Q: The target is a prephenate/arogenate dehydrogenase domain-containing protein from Candidatus Pacearchaeota.

Target sequence: MKIGIIGFGNFGKFMASHLKNKSYIIVTDIIDKKEEAEQIGVEFGSLEEVLKQKIIILSVEMENLRDTLHSIKDKISPGTLVLDVCSLKLFSSKLMEDLLPKNIEIIGTHPLFGPQSAKDLIEGMKIAICNIRSNKIDDVKIFCESLGLDVIICSPEEHDRQMAVSQSLTHFIGHVAKNIDLCRVDLSTKTFDDLMNVIEIMKNDTPALFENMQTMNPFAKNMRSIFVDETIKLNKRLSHLST

Starting minibinder: MEVLRDDFEEIMIERLGIDEEEFEEQFDAFLEFYEENRGLSPYDIVERFVDENGDYFSDPNAFNYFYMFLVIFPR

Computed backbone of the complex, before any changes:
Amino acid sequence: MKIGIIGFGNFGKFMASHLKNKSYIIVTDIIDKKEEAEQIGVEFGSLEEVLKQKIIILSVEMENLRDTLHSIKDKISPGTLVLDVCSLKLFSSKLMEDLLPKNIEIIGTHPLFGPQSAKDLIEGMKIAICNIRSNKIDDVKIFCESLGLDVIICSPEEHDRQMAVSQSLTHFIGHVAKNIDLCRVDLSTKTFDDLMNVIEIMKNDTPALFENMQTMNPFAKNMRSIFVDETIKLNKRLSHLST
Amino acid sequence: MEVLRDDFEEIMIERLGIDEEEFEEQFDAFLEFYEENRGLSPYDIVERFVDENGDYFSDPNAFNYFYMFLVIFPR
């Protein structure tokens, strides 16, 4: 099986390094990254070479997804399977569905891990897969399981509902901790050290990544508002106890 | 549609930096544009509206914000 990857940034490199163990991988990027691809042990090629593959993974930032889809939509062979890895499934799935020709199969994916959280081992990590329009969902599931991944099949809406809690709210809390300059101290509990580990992972969010998970998931605002309201209520209650 | 107004306002004011008076004008323009173009897909409506107002919406994510408004939020 041969897989083409469009986008060879931090996540694209991470993904290629794990996929190469089960498949022949060819990658492309707007920036020449042939040396980096060779170090990982995957082929670096032109966009045209990648678009000849029967399986293509879009590993581009959400802000670039529309332009990427426009650049490839008329160049993909009929029957090709296109997957994405965006952290937002309603947005990315609908955009791919609207722009890609109807003879192109589409499966949305979101690995619930990355280079910061998984490092060298992905076994036991979770991946969401969303069948947009394809008869290959079971093949994709089996392939992901062959990598040791725990596969969750869901709709784009259900994905975004759960991610509003498990990702968007979690990262909001982490950014509050960052903004108050919460730092490691010598007199710490294990609980505090675990919290600092989580906060340090979230410091690697780009501004765009963080903003997208907060504003481009339709369920995130409500979760954030609930948390803020309960924080205010708790603080008021505790202040009254000390008076 | 009135439910979507609050989300549209948040995106335009908070993300795009448009003041409240300009928001009302742009929202009214969008509703008129939408009514005039009901035969087009939601994608095409958003694309044309943003393209016709591209200098006004300098944020490269402007399309993505409007697309979320029309396509992502339930009707």

A: All structures and outcomes here are computed predictions, not measurements.

Q: The first trial gives the binder aspartate in place of Leu4 and valine in place of Ile72. What happens?

A: The pair is predicted to strengthen binding and becomes the reference, the design to beat. Loop position 4 has no lasting target contact either way. In helix 4, the smaller valine keeps target Pro218 but releases Leu90 and Phe91. The contacts don't explain the gain.

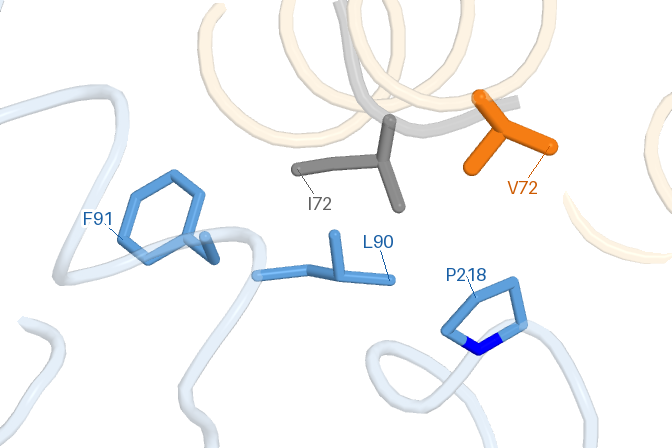
Valine in place of Ile72 near target Leu90, Phe91 and Pro218, with the old side chain gray, the new orange and target residues blue. In every panel, a dashed line is a polar contact in that particular model; the discussion ignores those that don't recur across predictions.

Q: What about tyrosine in place of Phe63 and glutamate in place of Met68, both in helix 4?

A: Predicted binding weakens sharply, and no reliable placement emerges. In the reference, Phe63 touches target Arg66, while Met68 nestles against target Phe91, Met216 and Pro218. A charge probably suits that nonpolar patch poorly, though either mutation could be responsible.

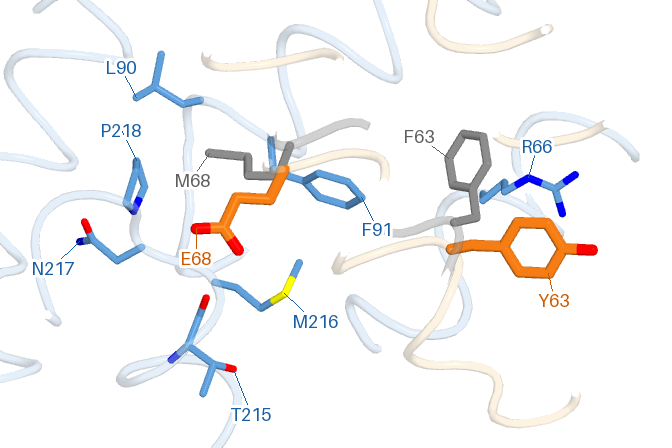
Glutamate in place of Met68 and tyrosine in place of Phe63, near target Arg66, Phe91 and Met216.

Q: And valine in place of Ile11, aspartate in place of Glu47 and isoleucine in place of Met68?

A: These are predicted to weaken binding. Val11, in helix 1, keeps target Thr215 and Lys221, and position 47, in helix 3, goes from grazing target His70 to grazing Arg66. Branched Ile68 loses target Pro218, which may contribute.

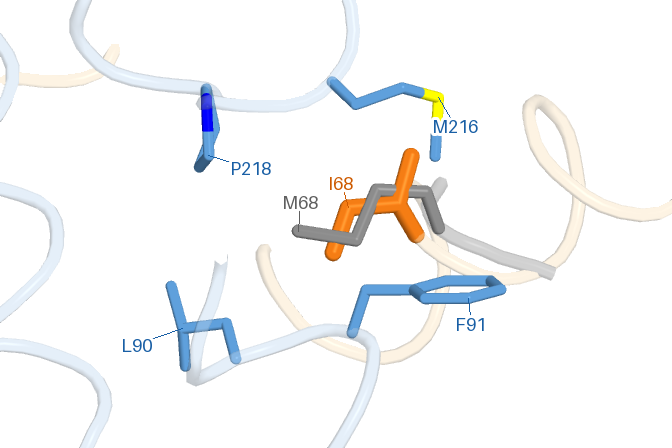
Isoleucine in place of Met68, near target Phe91, Met216 and Pro218.

Q: How does the binder fare with lysine in place of Glu2, glutamine in place of Ile11 and glutamine in place of Tyr67?

A: Binding is predicted to weaken greatly, leaving the complex uncertain. Loop residue Glu2 only brushes the target, but Ile11 meets target Thr215 and Lys221. Tyr67, in helix 4, covers target Phe91, Lys94 and Leu95 and hydrogen-bonds to Asp98 and the Lys94 backbone. Polar glutamines may replace this packing poorly.

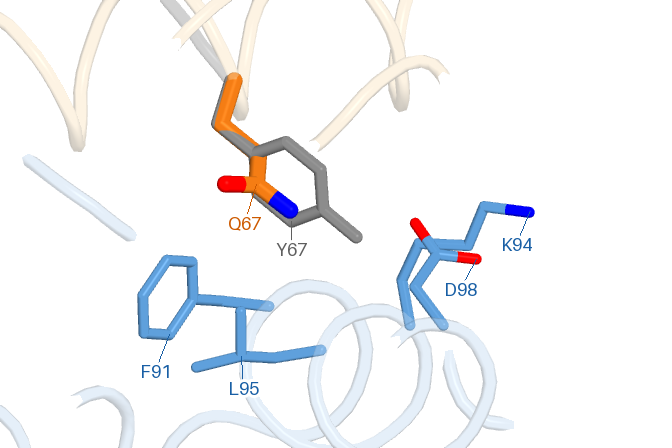
Glutamine in place of Tyr67, laid onto the earlier pose near target Phe91, Lys94, Leu95 and Asp98.

Q: What comes of threonine in place of Val3, alanine in place of Tyr43 and phenylalanine in place of Met68?

A: The set is predicted to weaken binding substantially. Loop residue 3 lets go of target Pro218 and Phe219. Ala43, in helix 3, keeps target Asp98 and Leu99 but loses Arg66, His70 and Leu95, while Phe68 retains methionine's partners. The trial cannot separate their effects.

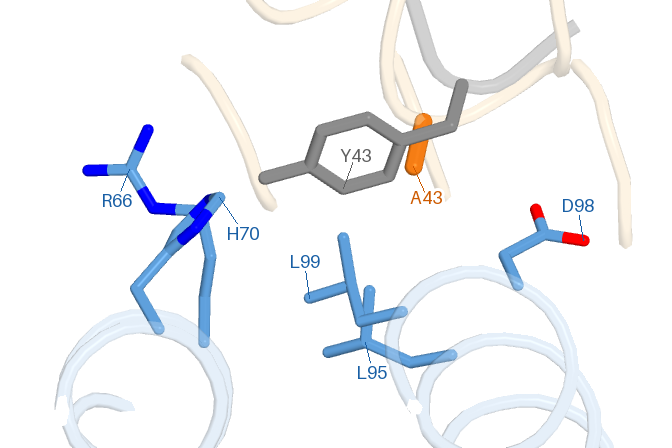
Alanine in place of Tyr43, near target Arg66, His70 and Leu99.

Q: Suppose the only mutation is arginine in place of Tyr67?

A: It is predicted to weaken binding severely, with no dependable binding position. Arginine might seem a match for target Asp98, but the tyrosine ring lies against target Phe91, Leu95 and Lys94. A positive charge probably fits badly beside nonpolar groups and a lysine.

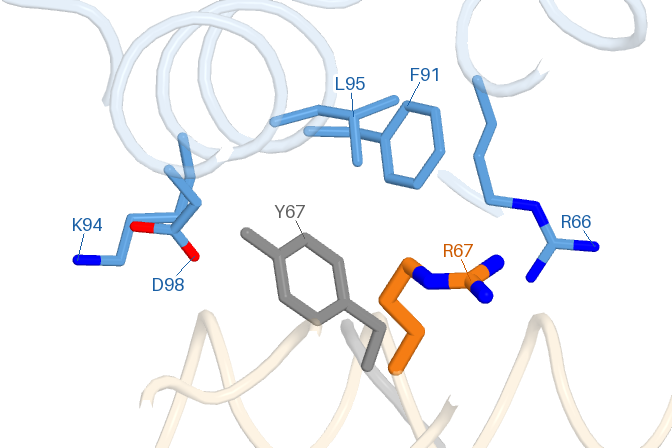
Arginine in place of Tyr67, laid onto the earlier pose near target Phe91, Lys94 and Asp98.

Q: And phenylalanine in place of Val3 with tryptophan in place of Asn64?

A: Much weaker binding is predicted. Phe3 keeps valine's partners, and Trp64, in helix 4, adds target Arg66 and Leu95 to Phe91 and Met216. However, binder Arg15 loses its salt bridge to target Glu211, and other helix 1 contacts disappear. The added bulk may shift the binder.

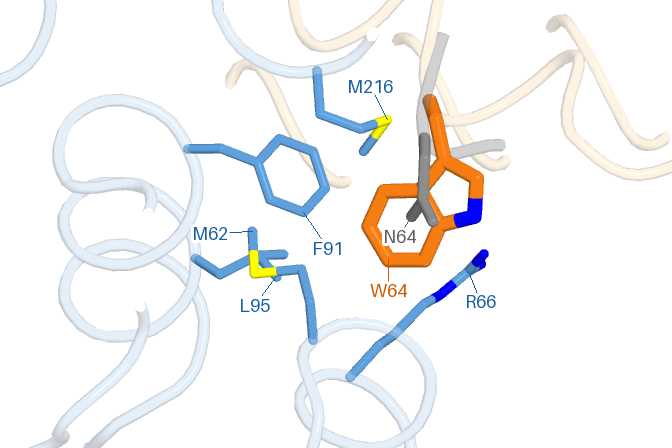
Tryptophan in place of Asn64, near target Arg66, Phe91, Leu95 and Met216.

Q: What does valine in place of Tyr43 do?

A: It is predicted to strengthen binding, and this design becomes the reference. Valine keeps target Asp98 and Leu99, giving up Arg66, Leu95 and the hydrogen bond to His70, while binder Phe63 gains target Leu95. A compact side chain may let the helices settle better. Alanine kept the same partners, so that trial's decline may stem from its other mutations.

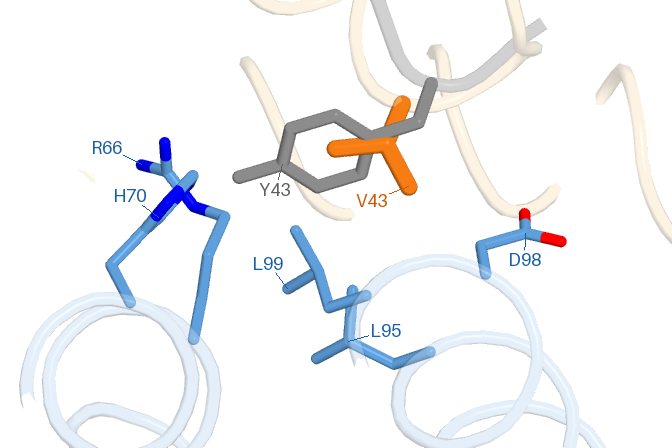
Valine in place of Tyr43, near target Leu95, Asp98 and Leu99.

Q: How about glutamine in place of Glu47 and leucine in place of Tyr65?

A: Together they are predicted to weaken binding markedly. Glu47 now forms a salt bridge with target Arg66 and a hydrogen bond with His70, whereas neutral glutamine only hydrogen-bonds to Arg66. In helix 4, Tyr65 hydrogen-bonds to target Thr215 and rests against Met216, which leucine merely skims. Either loss could matter.

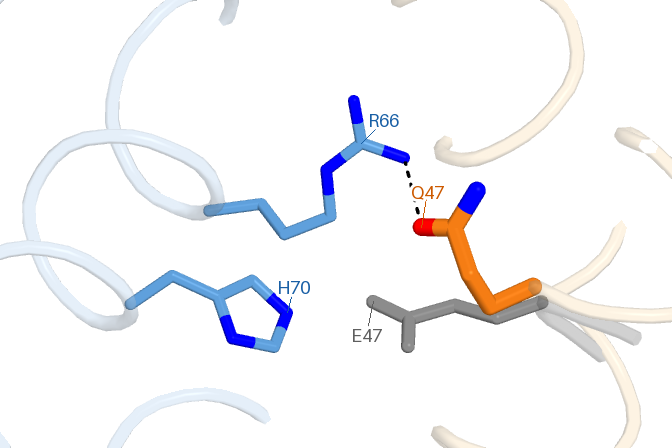
Glutamine in place of Glu47, near target Arg66 and His70.

Q: What about phenylalanine in place of Met68 by itself?

A: Predicted binding weakens. The ring still meets target Phe91, Met216 and Pro218, but binder Arg15 slips from target Thr215, and binder Asn64 from target Met216. Flexible, unbranched methionine seems to fit this patch better.

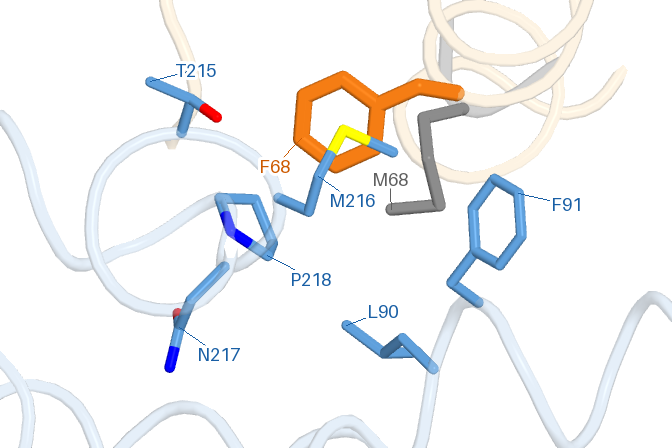
Phenylalanine in place of Met68, near target Phe91, Met216 and Pro218.

Q: And glutamine in place of Arg15 with serine in place of Phe63?

A: A large weakening is predicted. Gln15, in helix 1, touches target Thr215 but loses the salt bridge to Glu211. Ser63 hydrogen-bonds to target Arg66, replacing the ring's contact with Arg66 and Leu95. The new bond apparently cannot offset the lost charge pair and nonpolar cover.

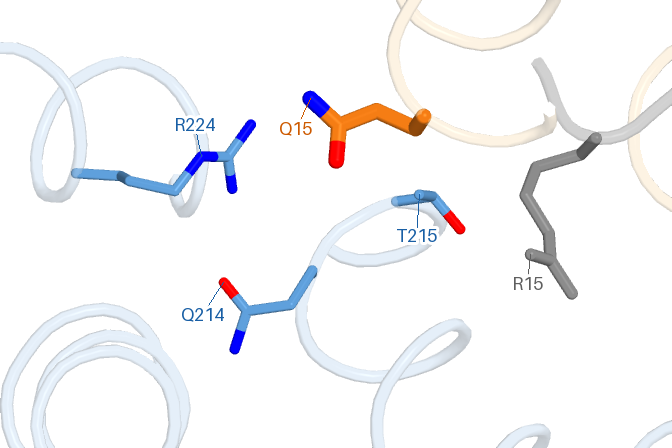
Glutamine in place of Arg15 near target Gln214, Thr215 and Arg224, with the old binder laid onto the new pose.

Q: What follows from isoleucine in place of Phe8, lysine in place of Glu10 and serine in place of Phe63?

A: They are predicted to weaken binding heavily, and no credible complex forms. In helix 1, Phe8 only grazes target Pro218, but Glu10 pairs with target Lys221, which a lysine would probably repel. Serine again removes the ring at 63, so the cause is unresolved.

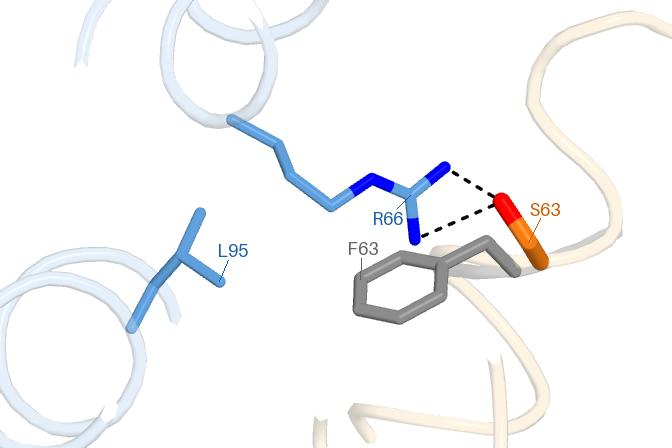
Serine in place of Phe63, near target Arg66 and Leu95.

Q: Does isoleucine in place of Val71 matter?

A: Predicted binding is essentially unchanged, so the reference stays. Both side chains reach from helix 4 to target Leu90 and Lys94, and the extra carbon seems to be simply tolerated.

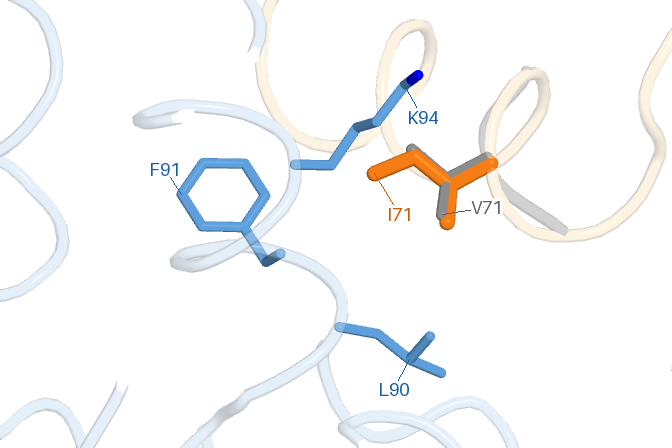
Isoleucine in place of Val71, near target Leu90, Phe91 and Lys94.

Q: What about serine in place of Pro42, aspartate in place of Asn64 and leucine in place of Tyr67?

A: This trio is predicted to strengthen binding and becomes the reference. In helix 3, proline only brushes target Asp98, whereas Ser42 and Val43 now form backbone hydrogen bonds with it, plausibly helped by the backbone NH that proline lacks. Asp64 keeps target Phe91 and Met216. Leu67 gives up tyrosine's hydrogen bonds but still covers target Phe91, Lys94 and Leu95, suggesting that nonpolar packing matters most there. No single mutation can be credited.

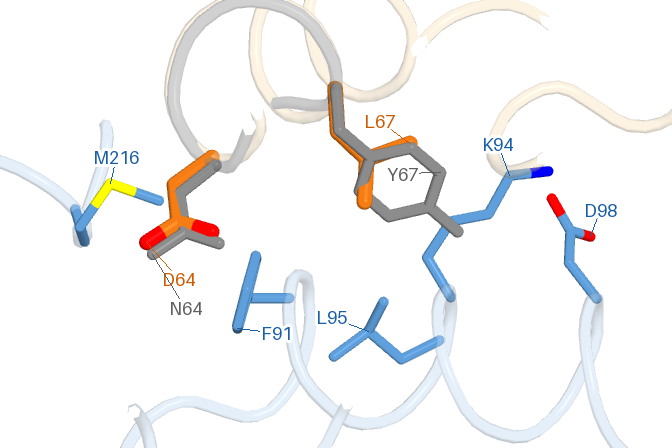
Leucine in place of Tyr67 and aspartate in place of Asn64, near target Phe91, Leu95 and Met216.

Q: And valine in place of Ile11 with histidine in place of Tyr65?

A: Binding is predicted to weaken considerably. This time Val11 loses target Thr215 and Lys221, and His65 scarcely reaches target Met216, where tyrosine rests. Binder Met1 also leaves the target. Both replacements may be too short.

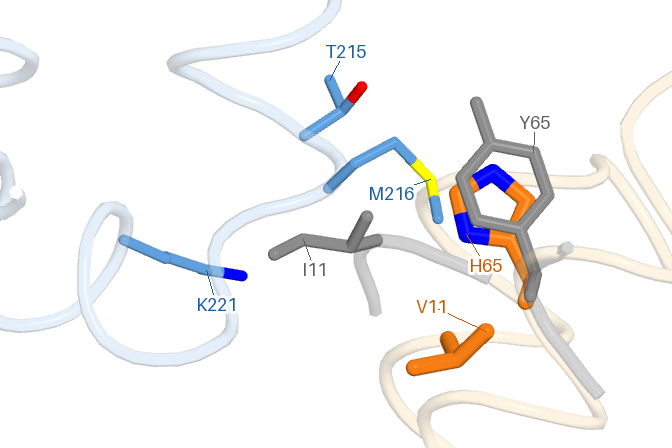
Histidine in place of Tyr65 and valine in place of Ile11, near target Thr215, Met216 and Lys221.

Q: How do threonine in place of Ser41 and isoleucine in place of Val71 fare?

A: They leave predicted binding about level, and neither is kept. Loop residue 41 touches target Asp98 either way. Ile71 adds target Phe91, but binder Met68 loses target Leu90, perhaps an even trade.

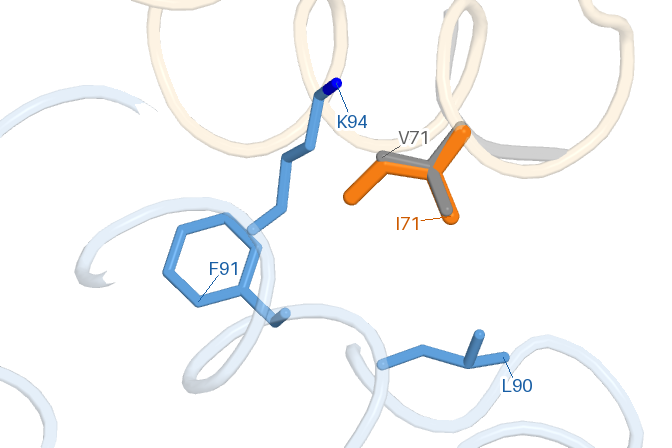
Isoleucine in place of Val71, beside target Leu90, Phe91 and Lys94.

Q: What about methionine in place of Val3, lysine in place of Glu47 and methionine in place of Val72?

A: Predicted binding weakens drastically, without a trustworthy placement. Lysine puts a positive charge where glutamate pairs with target Arg66, a likely source of repulsion. Both valines sit against target Pro218, where longer methionines might also crowd.

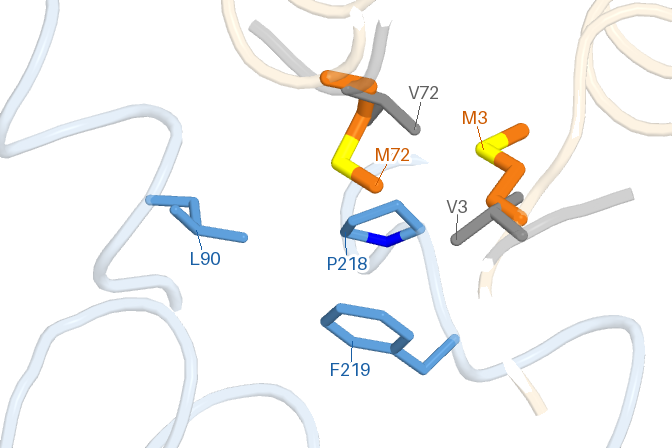
Methionine in place of Val72 and of Val3, near target Leu90, Pro218 and Phe219.

Q: And lysine in place of Ile11?

A: It is predicted to weaken binding. Isoleucine's contacts with target Thr215 and Lys221 vanish, as does binder Glu10's salt bridge to that lysine. The new charge may repel target Lys221 while offering poorer packing.

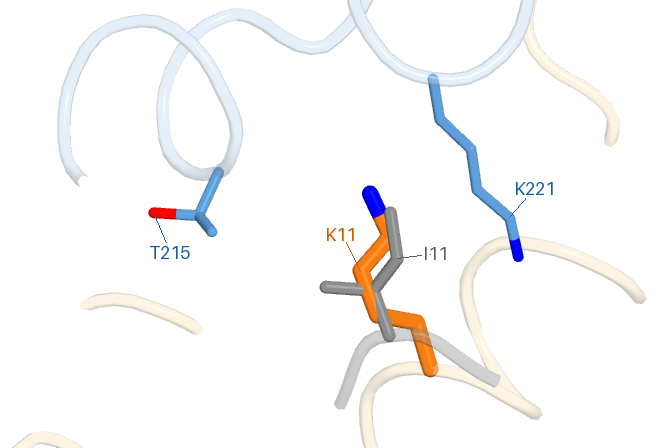
Lysine in place of Ile11, near target Thr215 and Lys221.

Q: Which design is best overall?

A: The reference carrying Asp4, Ser42, Val43, Asp64, Leu67 and Val72 is predicted to bind far more strongly than the start, with a confidently modelled interface.

Its sequence: MEVDRDDFEEIMIERLGIDEEEFEEQFDAFLEFYEENRGLSSVDIVERFVDENGDYFSDPNAFDYFLMFLVVFPR

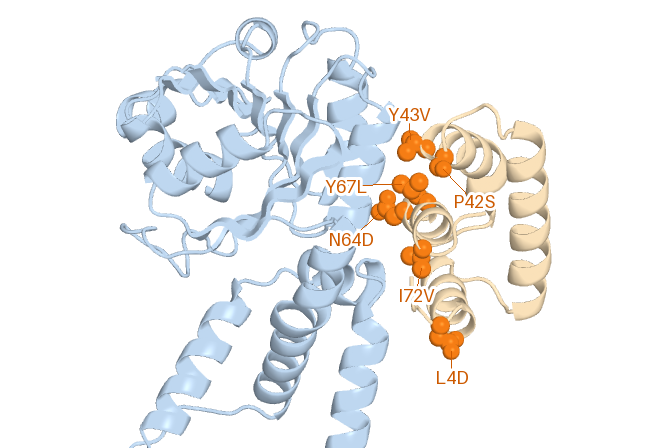
The final complex, with the target pale blue, the binder pale orange and side chains differing from the start as orange spheres.

Q: What does this target want from a binder?

A: The predictions favor nonpolar cover from binder helix 4 over target Leu90, Phe91, Leu95, Met216 and Pro218: phenylalanine at 63, tyrosine at 65, leucine or tyrosine at 67, methionine at 68, valine or isoleucine at 71 and valine at 72. Compact binder Val43 suits target Leu95 and Leu99, with the backbone at 42 and 43 bonding to target Asp98. Binder Val3 lies against target Pro218 and Phe219, and binder Ile11 against target Thr215 and Lys221.

Around this patch, they favor complementary charges: binder Glu10 with target Lys221, binder Arg15 with target Glu211, and binder Glu47 with target Arg66.

The clearest things to avoid, each tried alone, are arginine at 67, lysine at 11 and phenylalanine at 68. Combined mutations also argue, less firmly, against disrupting the charge pairs, shrinking 63 or 65, and adding bulk at 3 or 64.